# Designing an antibody against a cupin, one swap at a time

The target is a cupin from Actinomycetes, or possibly one domain of it.

Target sequence: MDANSLTTLARTLLEQAHEVSSGRAAHNLHGGRGRRLQQTVIALVRGEKLKEHENPGEATLQVIEGRVELAAGEDFVTLSAGEHAVIPQQRHSLHAQEDSVVLLSLVNNH

The binder is an antibody Fv with a heavy chain (HC) and a light chain (LC), each numbered sequentially.

Starting design: VH: QVQLVQSGAEVKKPGASVKVSCKAFGYTSTRYFIHWVRQAPGQGLEWVGWIYFRNGYANYAQKFQGRVTMTRDTSISTAYMELSRLRSDDTAVYYCARALLTEDYLDIWGQGTMVTVSS VL: DIQMTQSPSSVSASVGDRVTIACRASESIDDDVNWYQQRPGKAPQLLIYAASSLYSGVPSRFSGSGSGTDFTLTINSLQPEDFATYYCQQDFHKNPTFGGGTKLEIK

The site lies mostly on the target's strands, which present the charged Arg24, Glu48, Lys49, Lys51 and Glu69 alongside Gly47, Ala71, Phe76 and His95. Its loops add Ser21, Ser22, Arg46 and Arg91. All structures and binding changes here are computed, and none has been confirmed by measurement.

## HC Trp50Lys

HC Trp50, in CDR-H2, rests against target Gly47. Would Trp50Lys be a gain or a loss for binding?

Result: A predicted loss. The lysine cannot be placed with confidence, but a flexible, charged chain plausibly covers the exposed backbone of a glycine less well than a flat ring does.

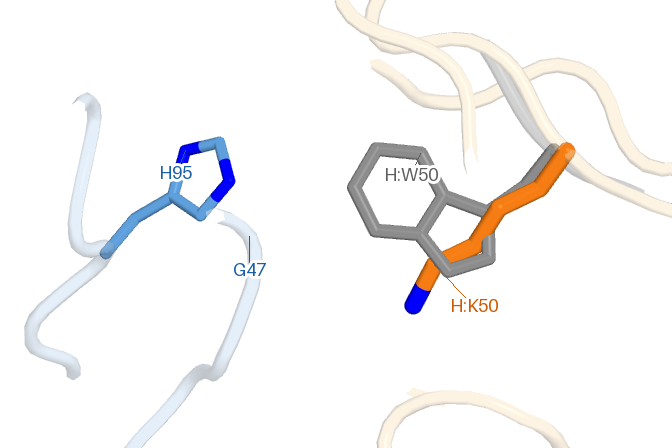
HC Trp50Lys near target Gly47 and His95, with the old side chain gray, the new one orange and target residues blue. In every panel, a dashed line is a polar contact in that particular model; the text follows the consensus of the predictions, so the two can differ.

## HC Arg31Asn

HC Arg31, in CDR-H1, leans on target Phe76. What happens to binding if we go with Arg31Asn?

Result: Predicted binding is roughly unchanged, and arginine stays. Asparagine also meets Phe76, suggesting that this contact needs neither length nor positive charge.

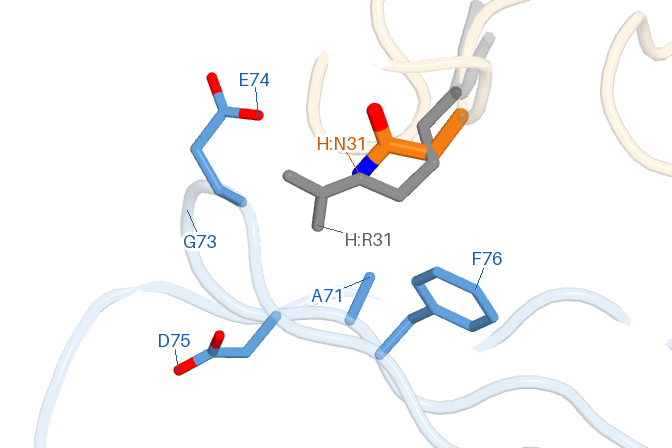
HC Arg31Asn with target Ala71, Asp75 and Phe76.

## LC Lys94Gln

LC Lys94, in CDR-L3, hydrogen-bonds to the backbone of target Arg46 and lies along Gly47 and Glu48, while its own backbone bonds to Glu48. Can you tell whether Lys94Gln damages the interface?

Result: Yes, predicted binding suffers badly. The position of the glutamine is uncertain, so we can only infer that lysine's reach or charge is missed.

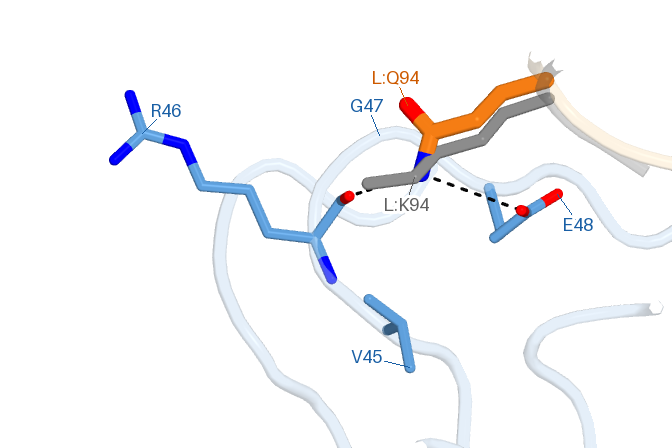
LC Lys94Gln beside target Val45 through Glu48.

## HC Arg31His

We return to HC Arg31 and its contact with target Phe76. Is Arg31His likely to strengthen binding?

Result: Yes, it is predicted to, and this variant becomes the best design so far. Histidine keeps the Phe76 contact and adds a hydrogen bond to target Glu69. Neither arginine nor asparagine makes that bond, so it is the likely source of the gain.

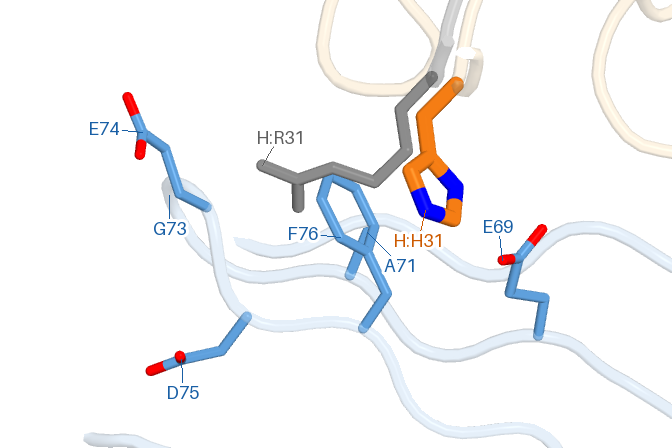
HC Arg31His with target Glu69, Ala71 and Phe76.

## HC Tyr52Arg

HC Tyr52, in CDR-H2, hydrogen-bonds to target Glu69 and sits against His95. Is Tyr52Arg enhancing, neutral or detrimental?

Result: Strongly detrimental to predicted affinity. Arginine forms a salt bridge with Glu69 but leaves His95. Despite some new packing elsewhere, HC His31 and HC Leu101 lose their Glu69 contacts, and Leu101 loses its backbone bond to target Lys49. The salt bridge apparently cannot pay for the network it disturbs.

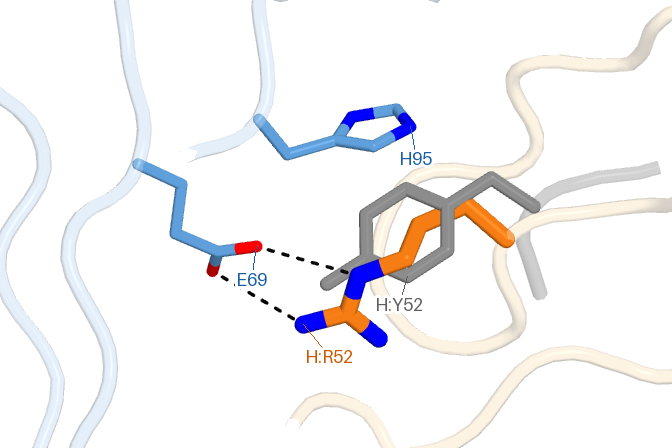
HC Tyr52Arg with target Glu69 and His95.

## HC Phe33Tyr

HC Phe33, in CDR-H1, presses against target His95. How would you describe the impact of Phe33Tyr?

Result: Negligible, by prediction, so phenylalanine stays. Tyrosine keeps the packing and adds a hydrogen bond to His95. Among other shifts, however, HC Leu101 and HC Glu103 lose backbone bonds to target Lys49, so gains and losses may cancel.

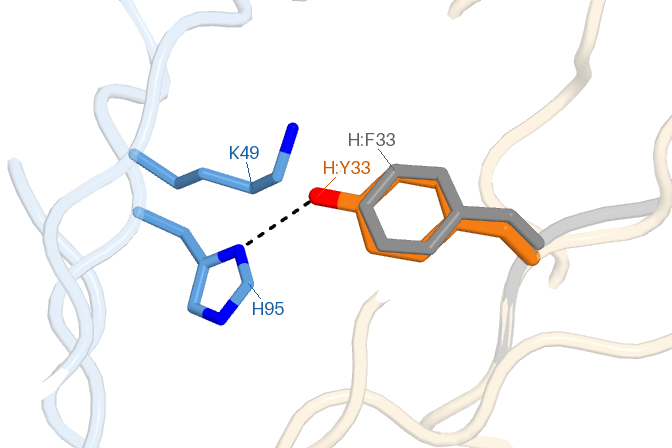
HC Phe33Tyr with target Lys49 and His95.

## HC Tyr57Trp

HC Tyr57, in CDR-H2, lies against target Arg46. Would Tyr57Trp be a gain or a loss?

Result: A large predicted loss. Tryptophan still meets Arg46 and reaches Gly47 too, while HC Thr102 settles against target Ala71. These added contacts do not explain the drop.

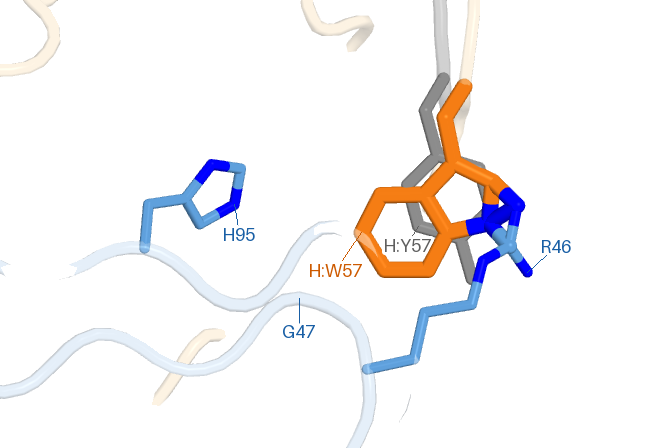
HC Tyr57Trp near target Arg46, Gly47 and His95.

## LC Lys94Ala

Recall that LC Lys94 spans target Arg46, Gly47 and Glu48. What happens if we shorten it with Lys94Ala?

Result: Predicted binding gets much weaker. Alanine keeps the backbone bond and packing with Glu48 but reaches neither Arg46 nor Gly47. Taken with the glutamine variant, this points to the lysine side chain itself as important.

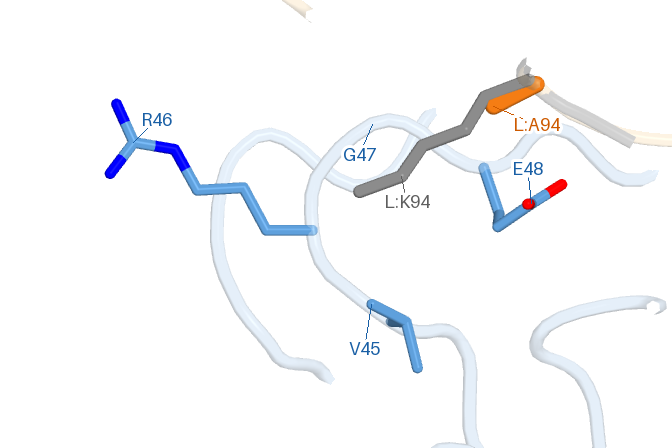
LC Lys94Ala beside target Val45 through Glu48.

## HC Thr102Tyr

HC Thr102, in CDR-H3, only grazes target Ala71, Gly73, Arg91 and Ser93. Does Thr102Tyr harm the interface?

Result: Yes, binding is expected to suffer. Tyrosine comes to rest on Gly73, which does not account for a loss. The ring may simply be too bulky for this part of the loop.

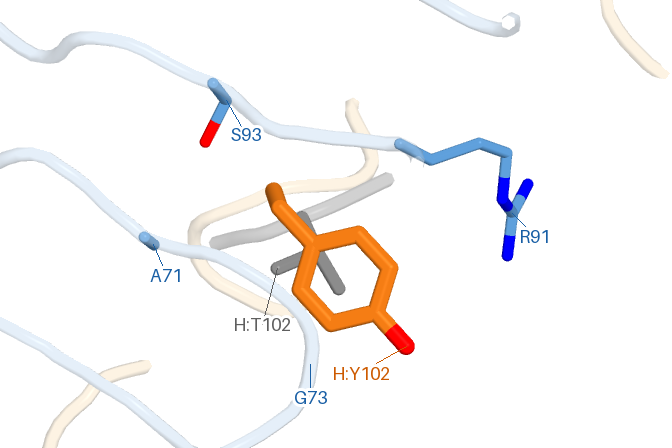
HC Thr102Tyr among target Ala71, Gly73, Arg91 and Ser93.

## HC Arg54Ser

HC Arg54, in CDR-H2, forms a salt bridge with target Glu69. Is Arg54Ser likely to strengthen binding?

Result: No, it is predicted to weaken it. Serine, short and uncharged, finds no lasting partner on the target, so the missing charge pair is the probable cost.

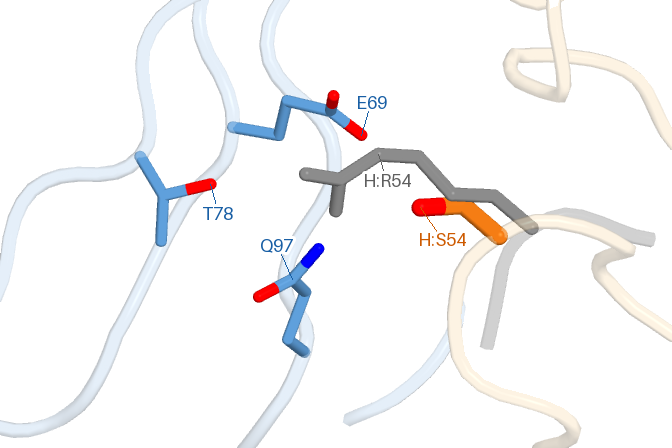
HC Arg54Ser with target Glu69, Thr78 and Gln97.

## LC Phe92Glu

LC Phe92, in CDR-L3, covers target Ser22 and makes a backbone hydrogen bond to Arg24. Would you class Phe92Glu as enhancing, neutral or detrimental?

Result: Severely detrimental, as modelled. Glutamate holds no stable target contact, even with Arg24 nearby, and LC Glu27 and LC His93 both let go of target Ser21. The ring may therefore help to position its neighbours.

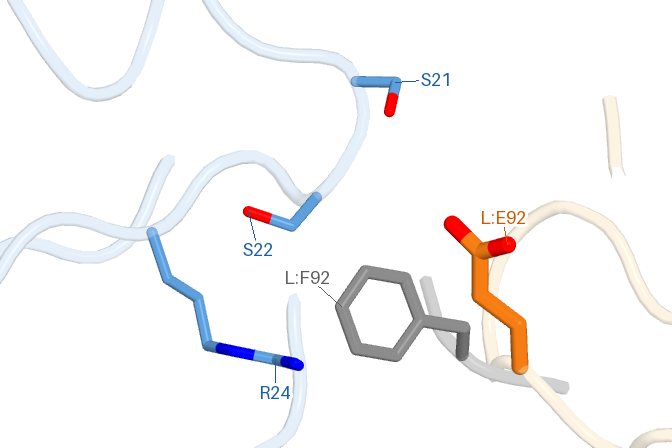
LC Phe92Glu with target Ser21, Ser22 and Arg24.

## LC His93Lys

LC His93, in CDR-L3, hydrogen-bonds to the backbone of target Ser21 and nestles against Ser21 and Ser22. What impact would you expect from His93Lys?

Result: Strongly negative, by prediction. Lysine retains only the packing against Ser21. A long, positive side chain may be unwelcome so near target Arg24.

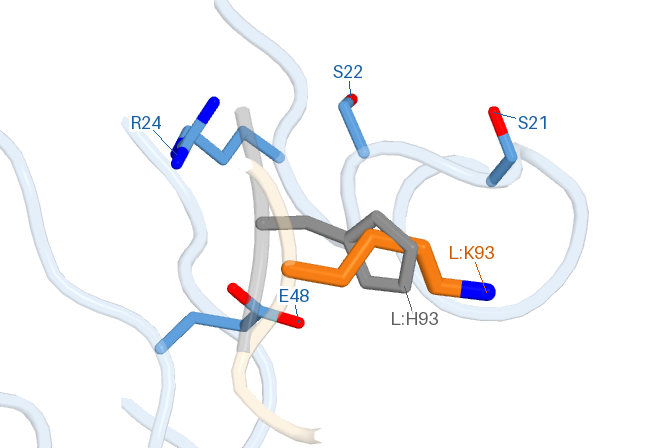
LC His93Lys with target Ser21, Ser22, Arg24 and Glu48.

## LC His93Thr

LC His93 is thus still in place against target Ser21 and Ser22. Would His93Thr be a gain or a loss?

Result: A predicted gain, and the swap joins HC Arg31His in the best design so far. Threonine merely brushes Ser21, Ser22 and Glu48, so contacts do not explain the improvement. Lysine and threonine both give up the Ser21 hydrogen bond, with opposite outcomes, which suggests that size or charge matters more here.

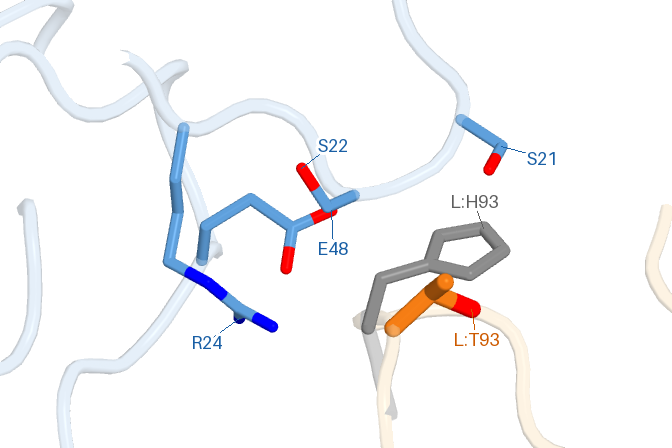
LC His93Thr with target Ser21, Ser22, Arg24 and Glu48.

## LC Glu27Ser

LC Glu27, in CDR-L1, hydrogen-bonds to target Ser21. What happens to binding with Glu27Ser?

Result: It is computed to weaken sharply. Serine only skims Ser21, probably because it is too short to make the bond. Losing the negative charge may also contribute.

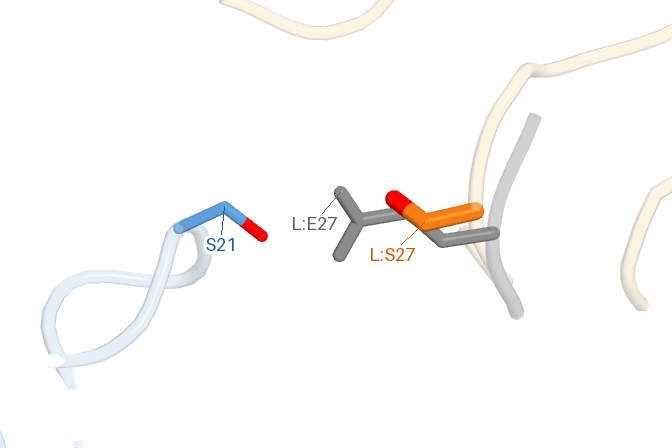
LC Glu27Ser beside target Ser21.

## HC Asp104Ser

HC Asp104, in CDR-H3, forms salt bridges with target Lys49 and Lys51 and lies against the latter. Can you say whether Asp104Ser damages the interface?

Result: No, predicted binding benefits, and the swap enters the best design so far. Serine stays against Lys51 without the salt bridges, so the contacts offer no direct reason. LC Asp32 and LC Asp91 already pair with Lys51, and another acid may crowd them or cost too much to strip of water.

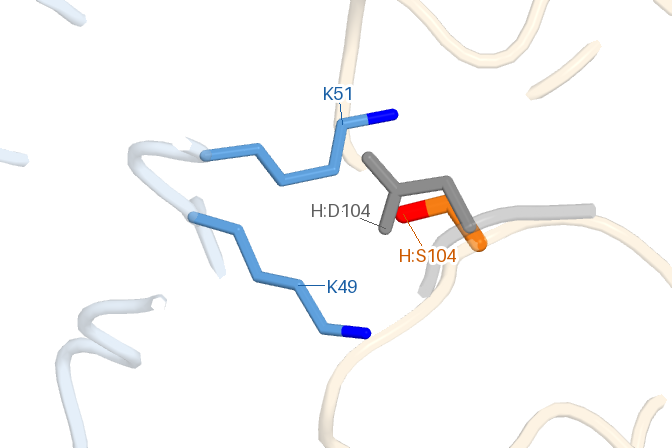
HC Asp104Ser with target Lys49 and Lys51.

## LC Lys94Asp

LC Lys94 still bonds to the backbone of target Arg46 and runs along Gly47 and Glu48. Is reversing its charge with Lys94Asp likely to strengthen binding?

Result: No, predicted binding falls steeply. Aspartate keeps the Gly47 and Glu48 contacts but loses the Arg46 bond and puts a negative charge beside Glu48. Repulsion is probably only part of the reason, since neutral glutamine and alanine also fare badly.

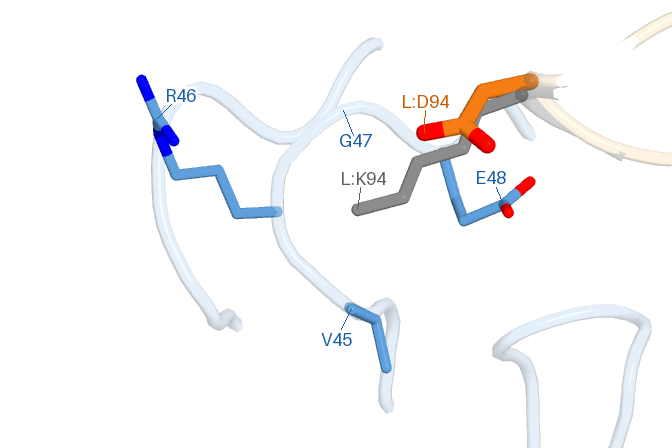
LC Lys94Asp beside target Val45 through Glu48.

## LC Asp91Thr

LC Asp91, in CDR-L3, forms a salt bridge with target Lys51. Is Asp91Thr enhancing, neutral or detrimental?

Result: Neutral for predicted affinity, so aspartate stays. Threonine makes no persistent target contact, and HC Thr102 slips off target Ala71. HC Ser104, however, gains a hydrogen bond to Lys51, which may compensate.

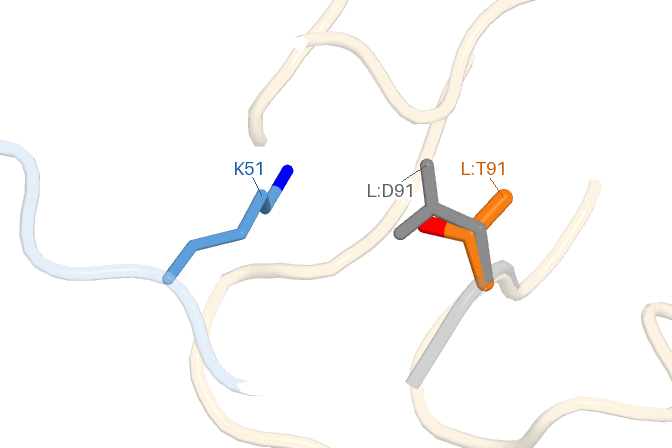
LC Asp91Thr beside target Lys51.

## HC Arg31His/HC Asp104Ser/LC His93Thr

The best design overall carries these three swaps. It is predicted to bind far better than the start, and its interface is modelled with confidence.

Final design: VH: QVQLVQSGAEVKKPGASVKVSCKAFGYTSTHYFIHWVRQAPGQGLEWVGWIYFRNGYANYAQKFQGRVTMTRDTSISTAYMELSRLRSDDTAVYYCARALLTESYLDIWGQGTMVTVSS VL: DIQMTQSPSSVSASVGDRVTIACRASESIDDDVNWYQQRPGKAPQLLIYAASSLYSGVPSRFSGSGSGTDFTLTINSLQPEDFATYYCQQDFTKNPTFGGGTKLEIK

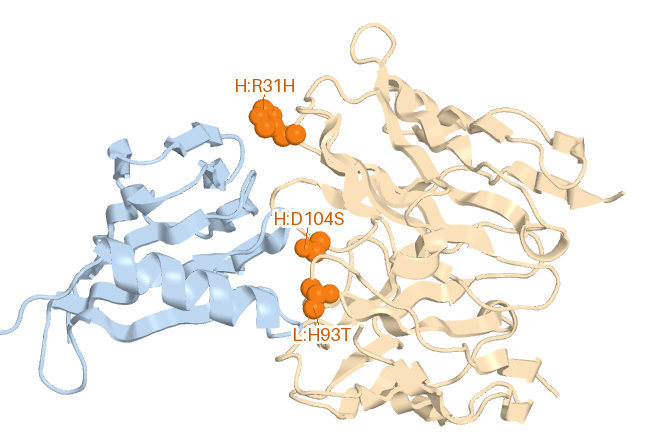
The whole final complex, with the target pale blue, the binder pale orange and the side chains that differ from the start as orange spheres.

## What does this target want from a binder?

Around target Glu69, the predictions favor a network of polar partners: histidine at HC 31, tyrosine at HC 52 and arginine at HC 54. They favor rings for packing, with HC Trp50 on target Gly47, HC Tyr57 on Arg46, and phenylalanine or tyrosine at HC 33 on His95. HC Leu101 and HC Glu103 also carry the modelled interface, though no variant tests them.

On the light chain, the predictions favor Lys94 reaching the backbone of target Arg46, Phe92 covering Ser22 and Glu27 bonding to Ser21, with a compact, neutral threonine at LC 93. Near target Lys51, where LC Asp32 and LC Asp91 supply negative charge, they prefer serine to aspartate at HC 104. With that serine present, LC 91 also tolerates threonine.

The predictions argue against bulkier rings at HC 57 and HC 102, long positive side chains at HC 50, HC 52 and LC 93, and acids at LC 92 and LC 94. They also disfavor shortening LC Glu27, LC Lys94 or HC Arg54. An added contact or salt bridge does not reliably improve predicted binding at this site, so judge each swap together with its neighbours.